# Antibody variants against a Nif11 domain-containing protein

The target is a Nif11 domain-containing protein from Synechococcales.

Target sequence: MARDELHPGGFSMSKQQLEQFLDKAAGSVSLKQQIDQCGTDNACLVALGRENGHTFSAATVSRWQRDHV

Starting Fv, numbered sequentially along its heavy (H:) and light (L:) chains: VH: EVQLVQSGAEVKKPGASVKVSCKASGYTFTSEYMHWVRQAPGQGLEWIGYILPGLGKTTYRRKFQGRVTMTADTSTSTVYMELSSLRSEDTAVYYCARKNTEKTSVSGFSYWGQGTLVTVSS VL: DVQVTQSPSSLSASVGDRVTITCRSSQSLLDDDGDYDLSWYLHKPGKAPQLLIYEASNRFSGVPDRFSGSGSGTDFTLTISSLQPEDFATYYCQQRYNSRLTFGQGTKVEIK

Here is the predicted structure of the unmutated complex.
Amino acid sequence: MARDELHPGGFSMSKQQLEQFLDKAAGSVSLKQQIDQCGTDNACLVALGRENGHTFSAATVSRWQRDHV
Amino acid sequence: EVQLVQSGAEVKKPGASVKVSCKASGYTFTSEYMHWVRQAPGQGLEWIGYILPGLGKTTYRRKFQGRVTMTADTSTSTVYMELSSLRSEDTAVYYCARKNTEKTSVSGFSYWGQGTLVTVSS
Amino acid sequence: DVQVTQSPSSLSASVGDRVTITCRSSQSLLDDDGDYDLSWYLHKPGKAPQLLIYEASNRFSGVPDRFSGSGSGTDFTLTISSLQPEDFATYYCQQRYNSRLTFGQGTKVEIK
Repeated sequence: MARDELHPGGFSMSKQQLEQFLDKAAGSVSLKQQIDQCGTDNACLVALGRENGHTFSAATVSRWQRDHV
Repeated sequence: EVQLVQSGAEVKKPGASVKVSCKASGYTFTSEYMHWVRQAPGQGLEWIGYILPGLGKTTYRRKFQGRVTMTADTSTSTVYMELSSLRSEDTAVYYCARKNTEKTSVSGFSYWGQGTLVTVSS
Repeated sequence: DVQVTQSPSSLSASVGDRVTITCRSSQSLLDDDGDYDLSWYLHKPGKAPQLLIYEASNRFSGVPDRFSGSGSGTDFTLTISSLQPEDFATYYCQQRYNSRLTFGQGTKVEIK
């Protein structure tokens, strides 16, 4: 997943997966607590996303945050 | 259309806390950072911090660390900013704001709430 | 934290004047994408701030073309080519280095 930005469209697809995961988390107190426990660890978020059916990389998380802040 | 609607004016005594709300609509609430900015009378704009509602993650300006708490309620699409141990210098208009990320990312704040006056007086 | 300092703190001008406001950063604002994350706002009492310029030189939608931004590195300028009555306001620059934002102290543009 750390290489999703190296391919055309990889960031766009991985961005969609991250955003779907955030939307899923919006409806789950338990998932929000697990996300909070990750702190600043993007690898933790990646693993949690995969466990919940969404594949995105730590690089996608970092780039998305930079683009959205 | 994006709308940010804030709670009404508050009057507080020194030492108290205040919690200002910002209800969002017209966009994917969980996927956009919400910032807070204030302006005290006769003073400039001051950034306080931000929250990402989907993750519950926050970043606060150093001077507010320990006194500010931002939370989000995704069921009502509402962000809250709570400021504790109020002092007279916390008297200000408080704004929620976000940038436009839809078609073309605009790095500045293009969406603002209407502002909430918080008055701290003894 | 990165600091931005505006100059002047205030100025008096007449309708039709060319107005120039400077914003200086304590360090370069060049980001990894080659953009300068520096914005300019107009603010009038009782109203929310209005975005004028983003990424140092891009006019936001609906902003008149008498407003322009320029600069690079640490030095940035907002220019109003011909001041209009509605332009009497306070102007702020803002930077976003390391996801920690700061505003300049403001420049009040007053009627002469």

Every structure and effect described here is a computational prediction, not a measurement.

1. The binder with H:Gly54→Lys is predicted to outbind the starting design by far. In CDR-H2, glycine only grazes target Leu22, Ala25 and Lys32, whereas lysine forms a salt bridge with target Asp23 and rests against Ala26. The charge pair plausibly drives the gain, although contacts also shift elsewhere. This variant becomes the incumbent, the design on which further mutations are made.

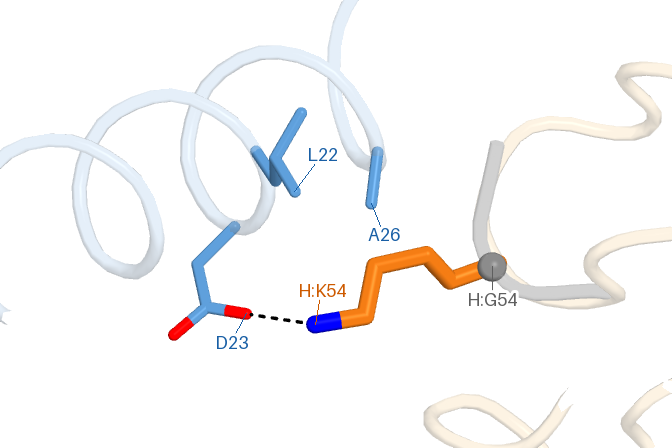
H:Gly54→Lys, with the old side chain in gray, the new in orange, and target Leu22, Asp23 and Ala26 in blue. In every panel, a dashed line is a polar contact in that particular model; a bond that most other predictions lack is treated as absent in the text.

2. Combining H:Ser31→Arg with L:Asp33→Ile reduces predicted engagement relative to the incumbent. H:Arg31 trades a marginal contact with target His68 for a salt bridge to Glu19. In CDR-L1, isoleucine lies against target Arg66 but cannot keep aspartate's salt bridges to Arg63 and Arg66. That loss may outweigh the new bridge, though neither mutation is isolated.

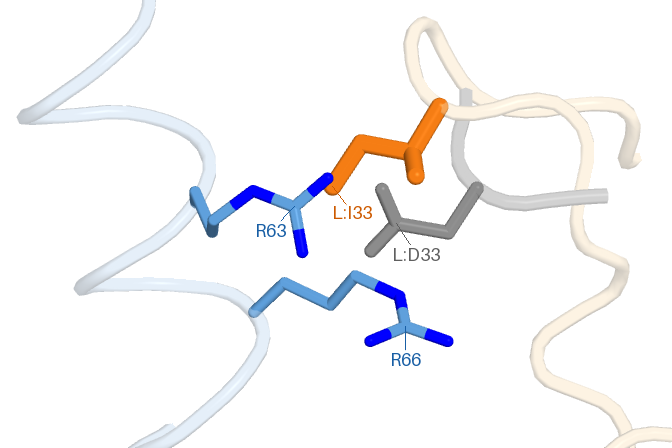
L:Asp33→Ile beside target Arg63 and Arg66.

3. By the model's reckoning, the variant with H:His35→Ile and L:Ser99→His is a far weaker binder than the incumbent. Both original residues touch target Val69, and neither replacement does. H:Ile35 finds no stable partner, while L:His99, in CDR-L3, hydrogen-bonds to target Gln65 and the Thr40 backbone. These bonds apparently cannot offset the losses around Val69 and elsewhere.

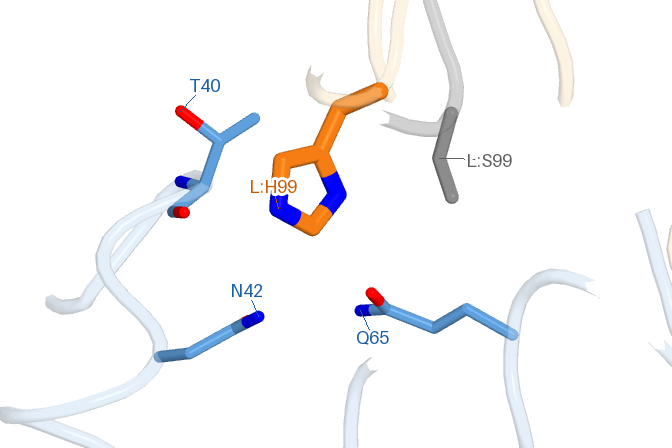
L:Ser99→His with target Thr40, Asn42 and Gln65.

4. The binder with L:Ser99→Asp is expected to underperform the incumbent. Aspartate gives up serine's contact with target Val69 and scarcely reaches Thr40, while nearby L:Arg96 loses its hydrogen bonds to the target backbone at Arg66 and Val69. A negative charge seems ill suited beside Val69, the target chain's hydrophobic last residue.

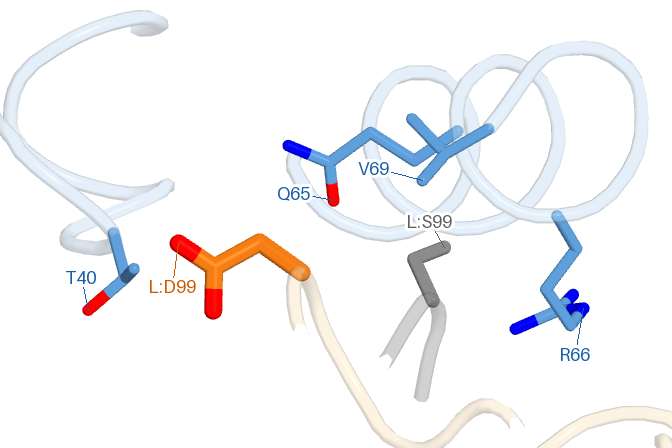
L:Ser99→Asp with target Thr40, Gln65, Arg66 and Val69.

5. With L:Ser99→Val, computed engagement is comparable to the incumbent's. The side chain's packing moves from target Val69 to Thr40, and CDR-H3 gains contacts with target Asp67 and His68. L:Arg96 loses its bond to target Arg66 but keeps the one to Val69. Gains and losses appear to cancel, and the incumbent stays.

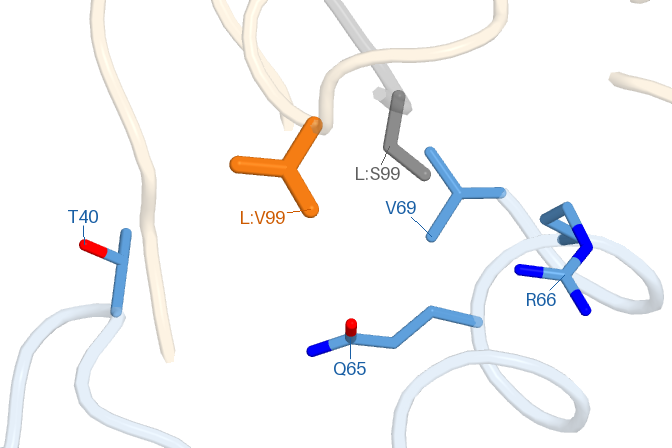
L:Ser99→Val with target Thr40, Gln65, Arg66 and Val69.

6. The model makes the L:Asp33→Trp variant a weaker binder than the incumbent. Tryptophan spreads over target Phe11, Lys15, Thr60, Arg63 and Trp64 and hydrogen-bonds to Asp67, but the pose changes and aspartate's salt bridges disappear. The target's arginines seem better served by opposite charge than by bulk.

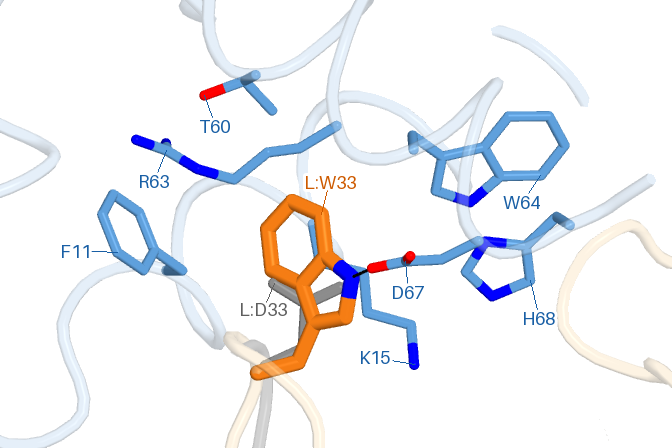
L:Asp33→Trp among target Phe11, Lys15, Thr60, Arg63, Trp64, Asp67 and His68.

7. The binder with L:Arg96→Tyr is predicted to fall far short of the incumbent. Arginine reaches from CDR-L3 to hydrogen-bond with the target backbone at Arg66 and Val69. Tyrosine holds no steady contact, and L:Ser99 also leaves target Val69. A rigid ring probably cannot stand in for the long, flexible donor.

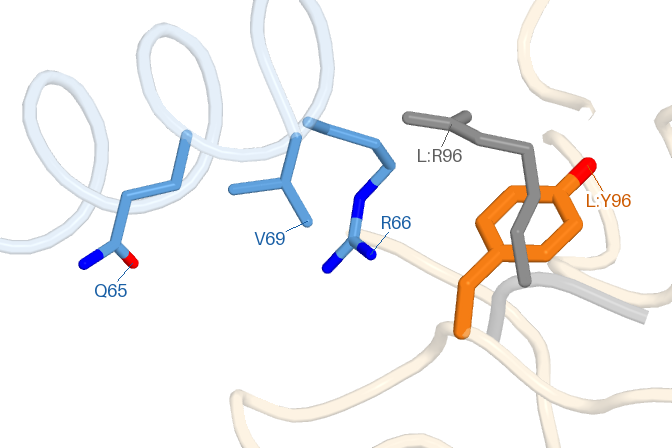
L:Arg96→Tyr near target Gln65, Arg66 and Val69.

8. H:His35→Leu lowers modelled engagement relative to the incumbent. Like isoleucine, leucine fails to keep histidine's contact with target Val69. H:Phe109 now meets that residue, but L:Arg96 loses its bond to it, and L:Asp32 its salt bridge to target Arg66. Histidine's flat shape or polarity may help organize this site.

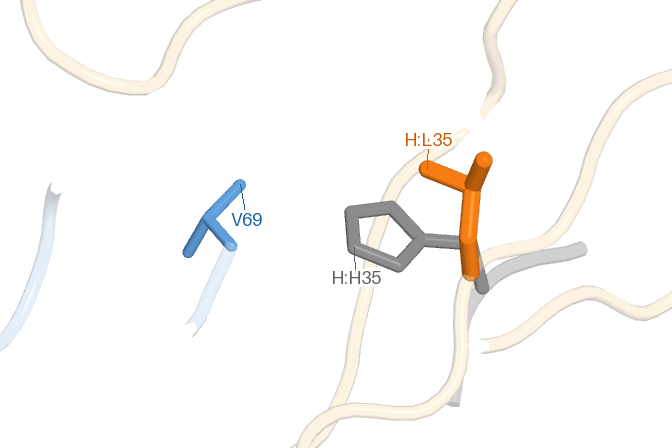
H:His35→Leu and target Val69.

9. As modelled, the L:Arg96→Gly variant binds more weakly than the incumbent. Removing the side chain removes its hydrogen bonds to target Arg66 and Val69, and CDR-H3 contacts rearrange. Since both a small and a large replacement lose ground, arginine's own bonding is probably what matters.

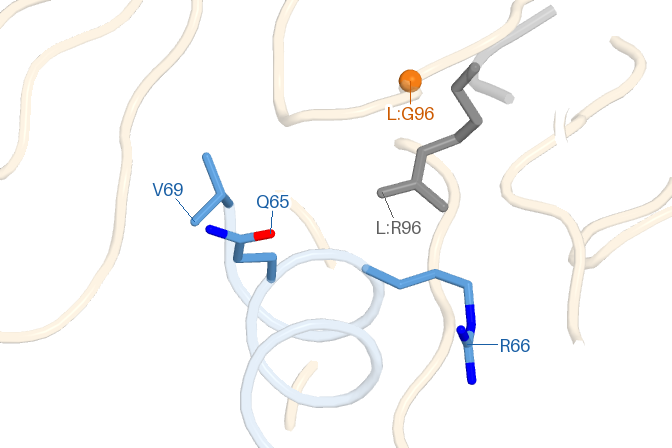
L:Arg96→Gly near target Gln65, Arg66 and Val69.

10. The binder with H:Tyr50→Asn and L:Ser99→Val is predicted to outbind the incumbent, and both mutations are carried forward. In CDR-H2, tyrosine leans on target Val69, which asparagine only brushes; L:Val99 again moves to target Thr40. H:Leu52 gains contact with target Trp64. Because valine alone makes little difference, asparagine likely supplies the benefit in this pairing, perhaps by giving the loop room to settle.

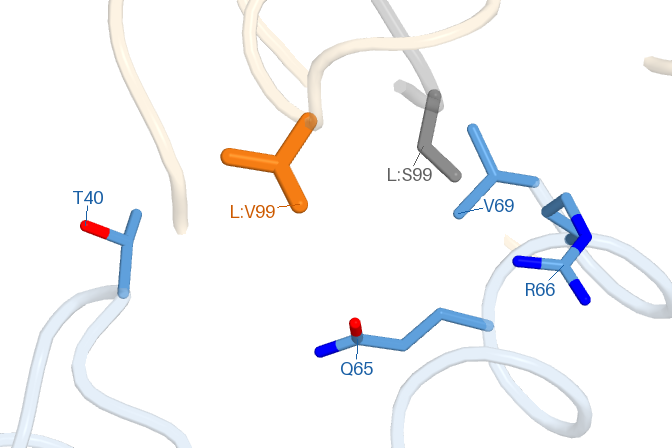
L:Ser99→Val in the double variant, with target Thr40, Gln65, Arg66 and Val69.

11. Together, H:Asn50→Tyr and H:Lys57→Ile reduce predicted engagement relative to the new incumbent. Tyrosine returns to target Val69. Isoleucine, also in CDR-H2, contacts target Ile35 and Asp36 but lacks lysine's hydrogen bond to the Gly39 backbone. H:Leu52 and H:Leu55 lose hold of target Trp64 and Ile35, respectively. Either mutation could contribute.

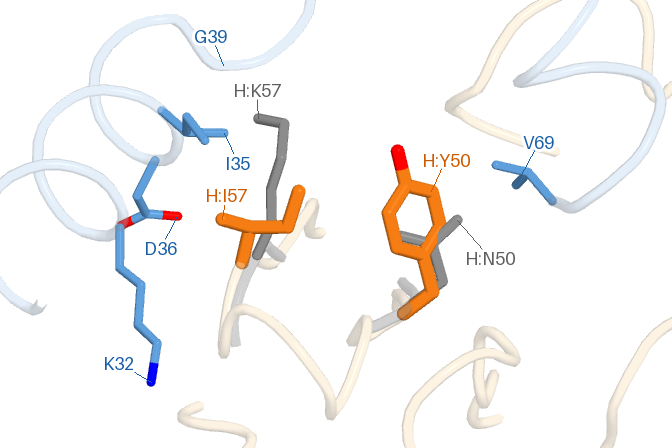
H:Asn50→Tyr and H:Lys57→Ile with target Lys32, Ile35, Asp36, Gly39 and Val69.

12. By the model's reckoning, H:Lys57→Ile alone also gives a weaker binder than the incumbent. Its contact with target Ile35 survives, but the Gly39 bond and the same leucine contacts vanish. Lysine seems to suit this spot by combining a nonpolar stem with a hydrogen-bonding tip.

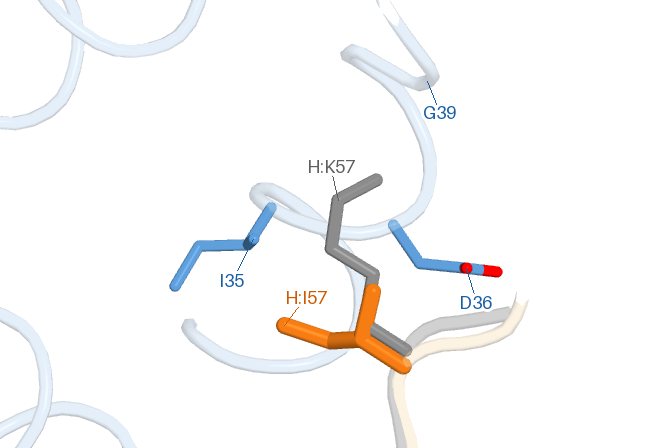
H:Lys57→Ile beside target Ile35, Asp36 and Gly39.

13. The binder with H:Lys99→Asp is expected to underperform the incumbent by a wide margin. This CDR-H3 lysine hydrogen-bonds to the target's Asp67 backbone and lies along Asp67, His68 and Val69. The variant cannot be placed reliably, so its contacts are unknown, but repulsion from the target's acidic chain end is a reasonable inference.

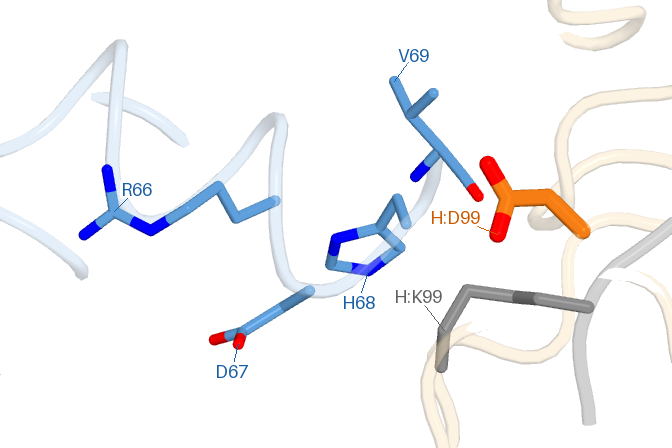
H:Lys99→Asp laid onto the incumbent's pose, with target Arg66, Asp67, His68 and Val69.

14. H:Leu55→Phe sharply reduces computed engagement relative to the incumbent. Leucine, in CDR-H2, spans the helical target residues Ala25, Ala26 and Ile35. Phenylalanine keeps the alanines but exchanges Ile35 for Leu22. The ring may fit poorly, although this modest exchange does not explain so large a drop.

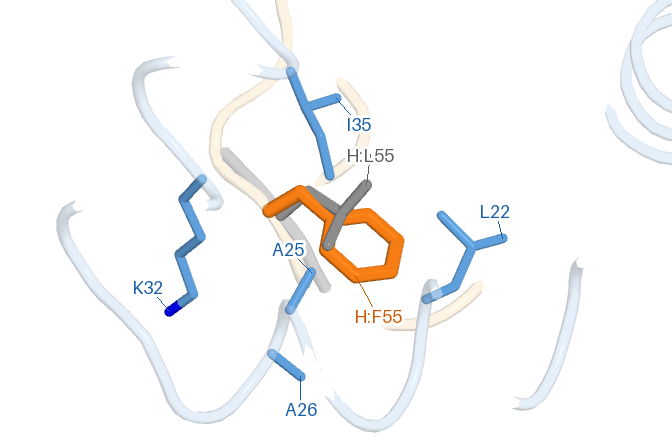
H:Leu55→Phe among target Leu22, Ala25, Ala26, Lys32 and Ile35.

15. The model rates the H:Thr58→Ala variant a stronger binder than the incumbent, and the mutation is kept. This CDR-H2 threonine makes only glancing contact with target Asp36, and alanine has no persistent partner. The contacts leave the gain unexplained.

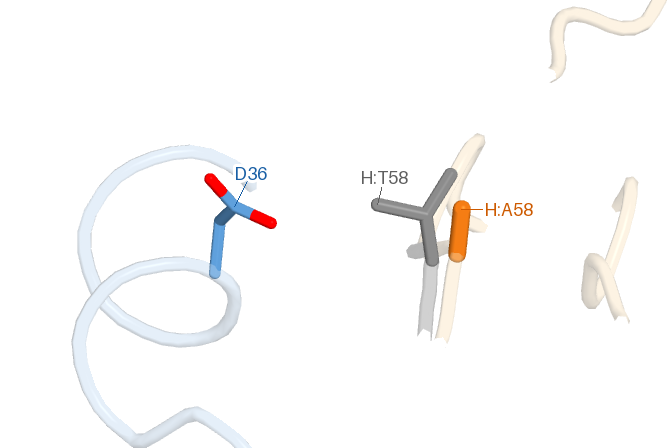
H:Thr58→Ala near target Asp36.

The best design overall carries H:Tyr50→Asn, H:Gly54→Lys, H:Thr58→Ala and L:Ser99→Val, and is predicted to bind far better than the start.

Its sequence: VH: EVQLVQSGAEVKKPGASVKVSCKASGYTFTSEYMHWVRQAPGQGLEWIGNILPKLGKATYRRKFQGRVTMTADTSTSTVYMELSSLRSEDTAVYYCARKNTEKTSVSGFSYWGQGTLVTVSS VL: DVQVTQSPSSLSASVGDRVTITCRSSQSLLDDDGDYDLSWYLHKPGKAPQLLIYEASNRFSGVPDRFSGSGSGTDFTLTISSLQPEDFATYYCQQRYNVRLTFGQGTKVEIK

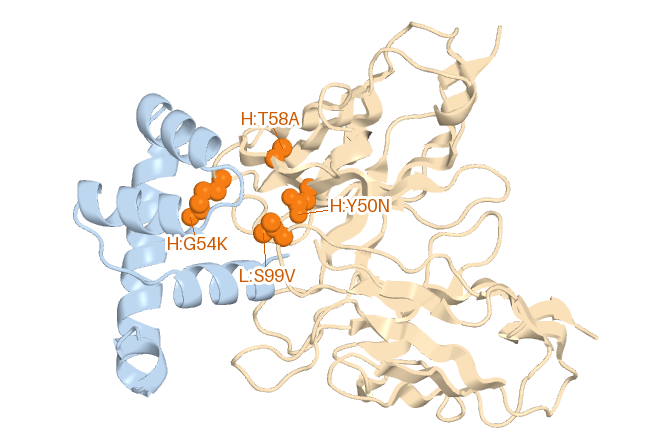
The final complex, with the target pale blue, the binder pale orange and side chains that differ from the start as orange spheres.

The predictions favor a binder that surrounds the target's chain end. H:Lys99 and L:Arg96 supply long, positively charged donors for the backbone at target Asp67 and Val69, while H:His35 and the untested H:Tyr33 rest against Val69. An acidic CDR-L1, including L:Asp33, complements target Arg63 and Arg66. In CDR-H2, the preferred residues are H:Lys54 opposite target Asp23, H:Leu55 against target Ala25 and Ile35, and H:Lys57 reaching the target's Gly39 backbone. Smaller side chains are favored at H:50, where asparagine accompanies L:Val99, and at H:58.

The predictions disfavor acids at H:99 or L:99, hydrophobic replacements for L:Asp33 or H:Lys57, aliphatic replacements for H:His35, phenylalanine at H:55, and loss of the L:Arg96 side chain.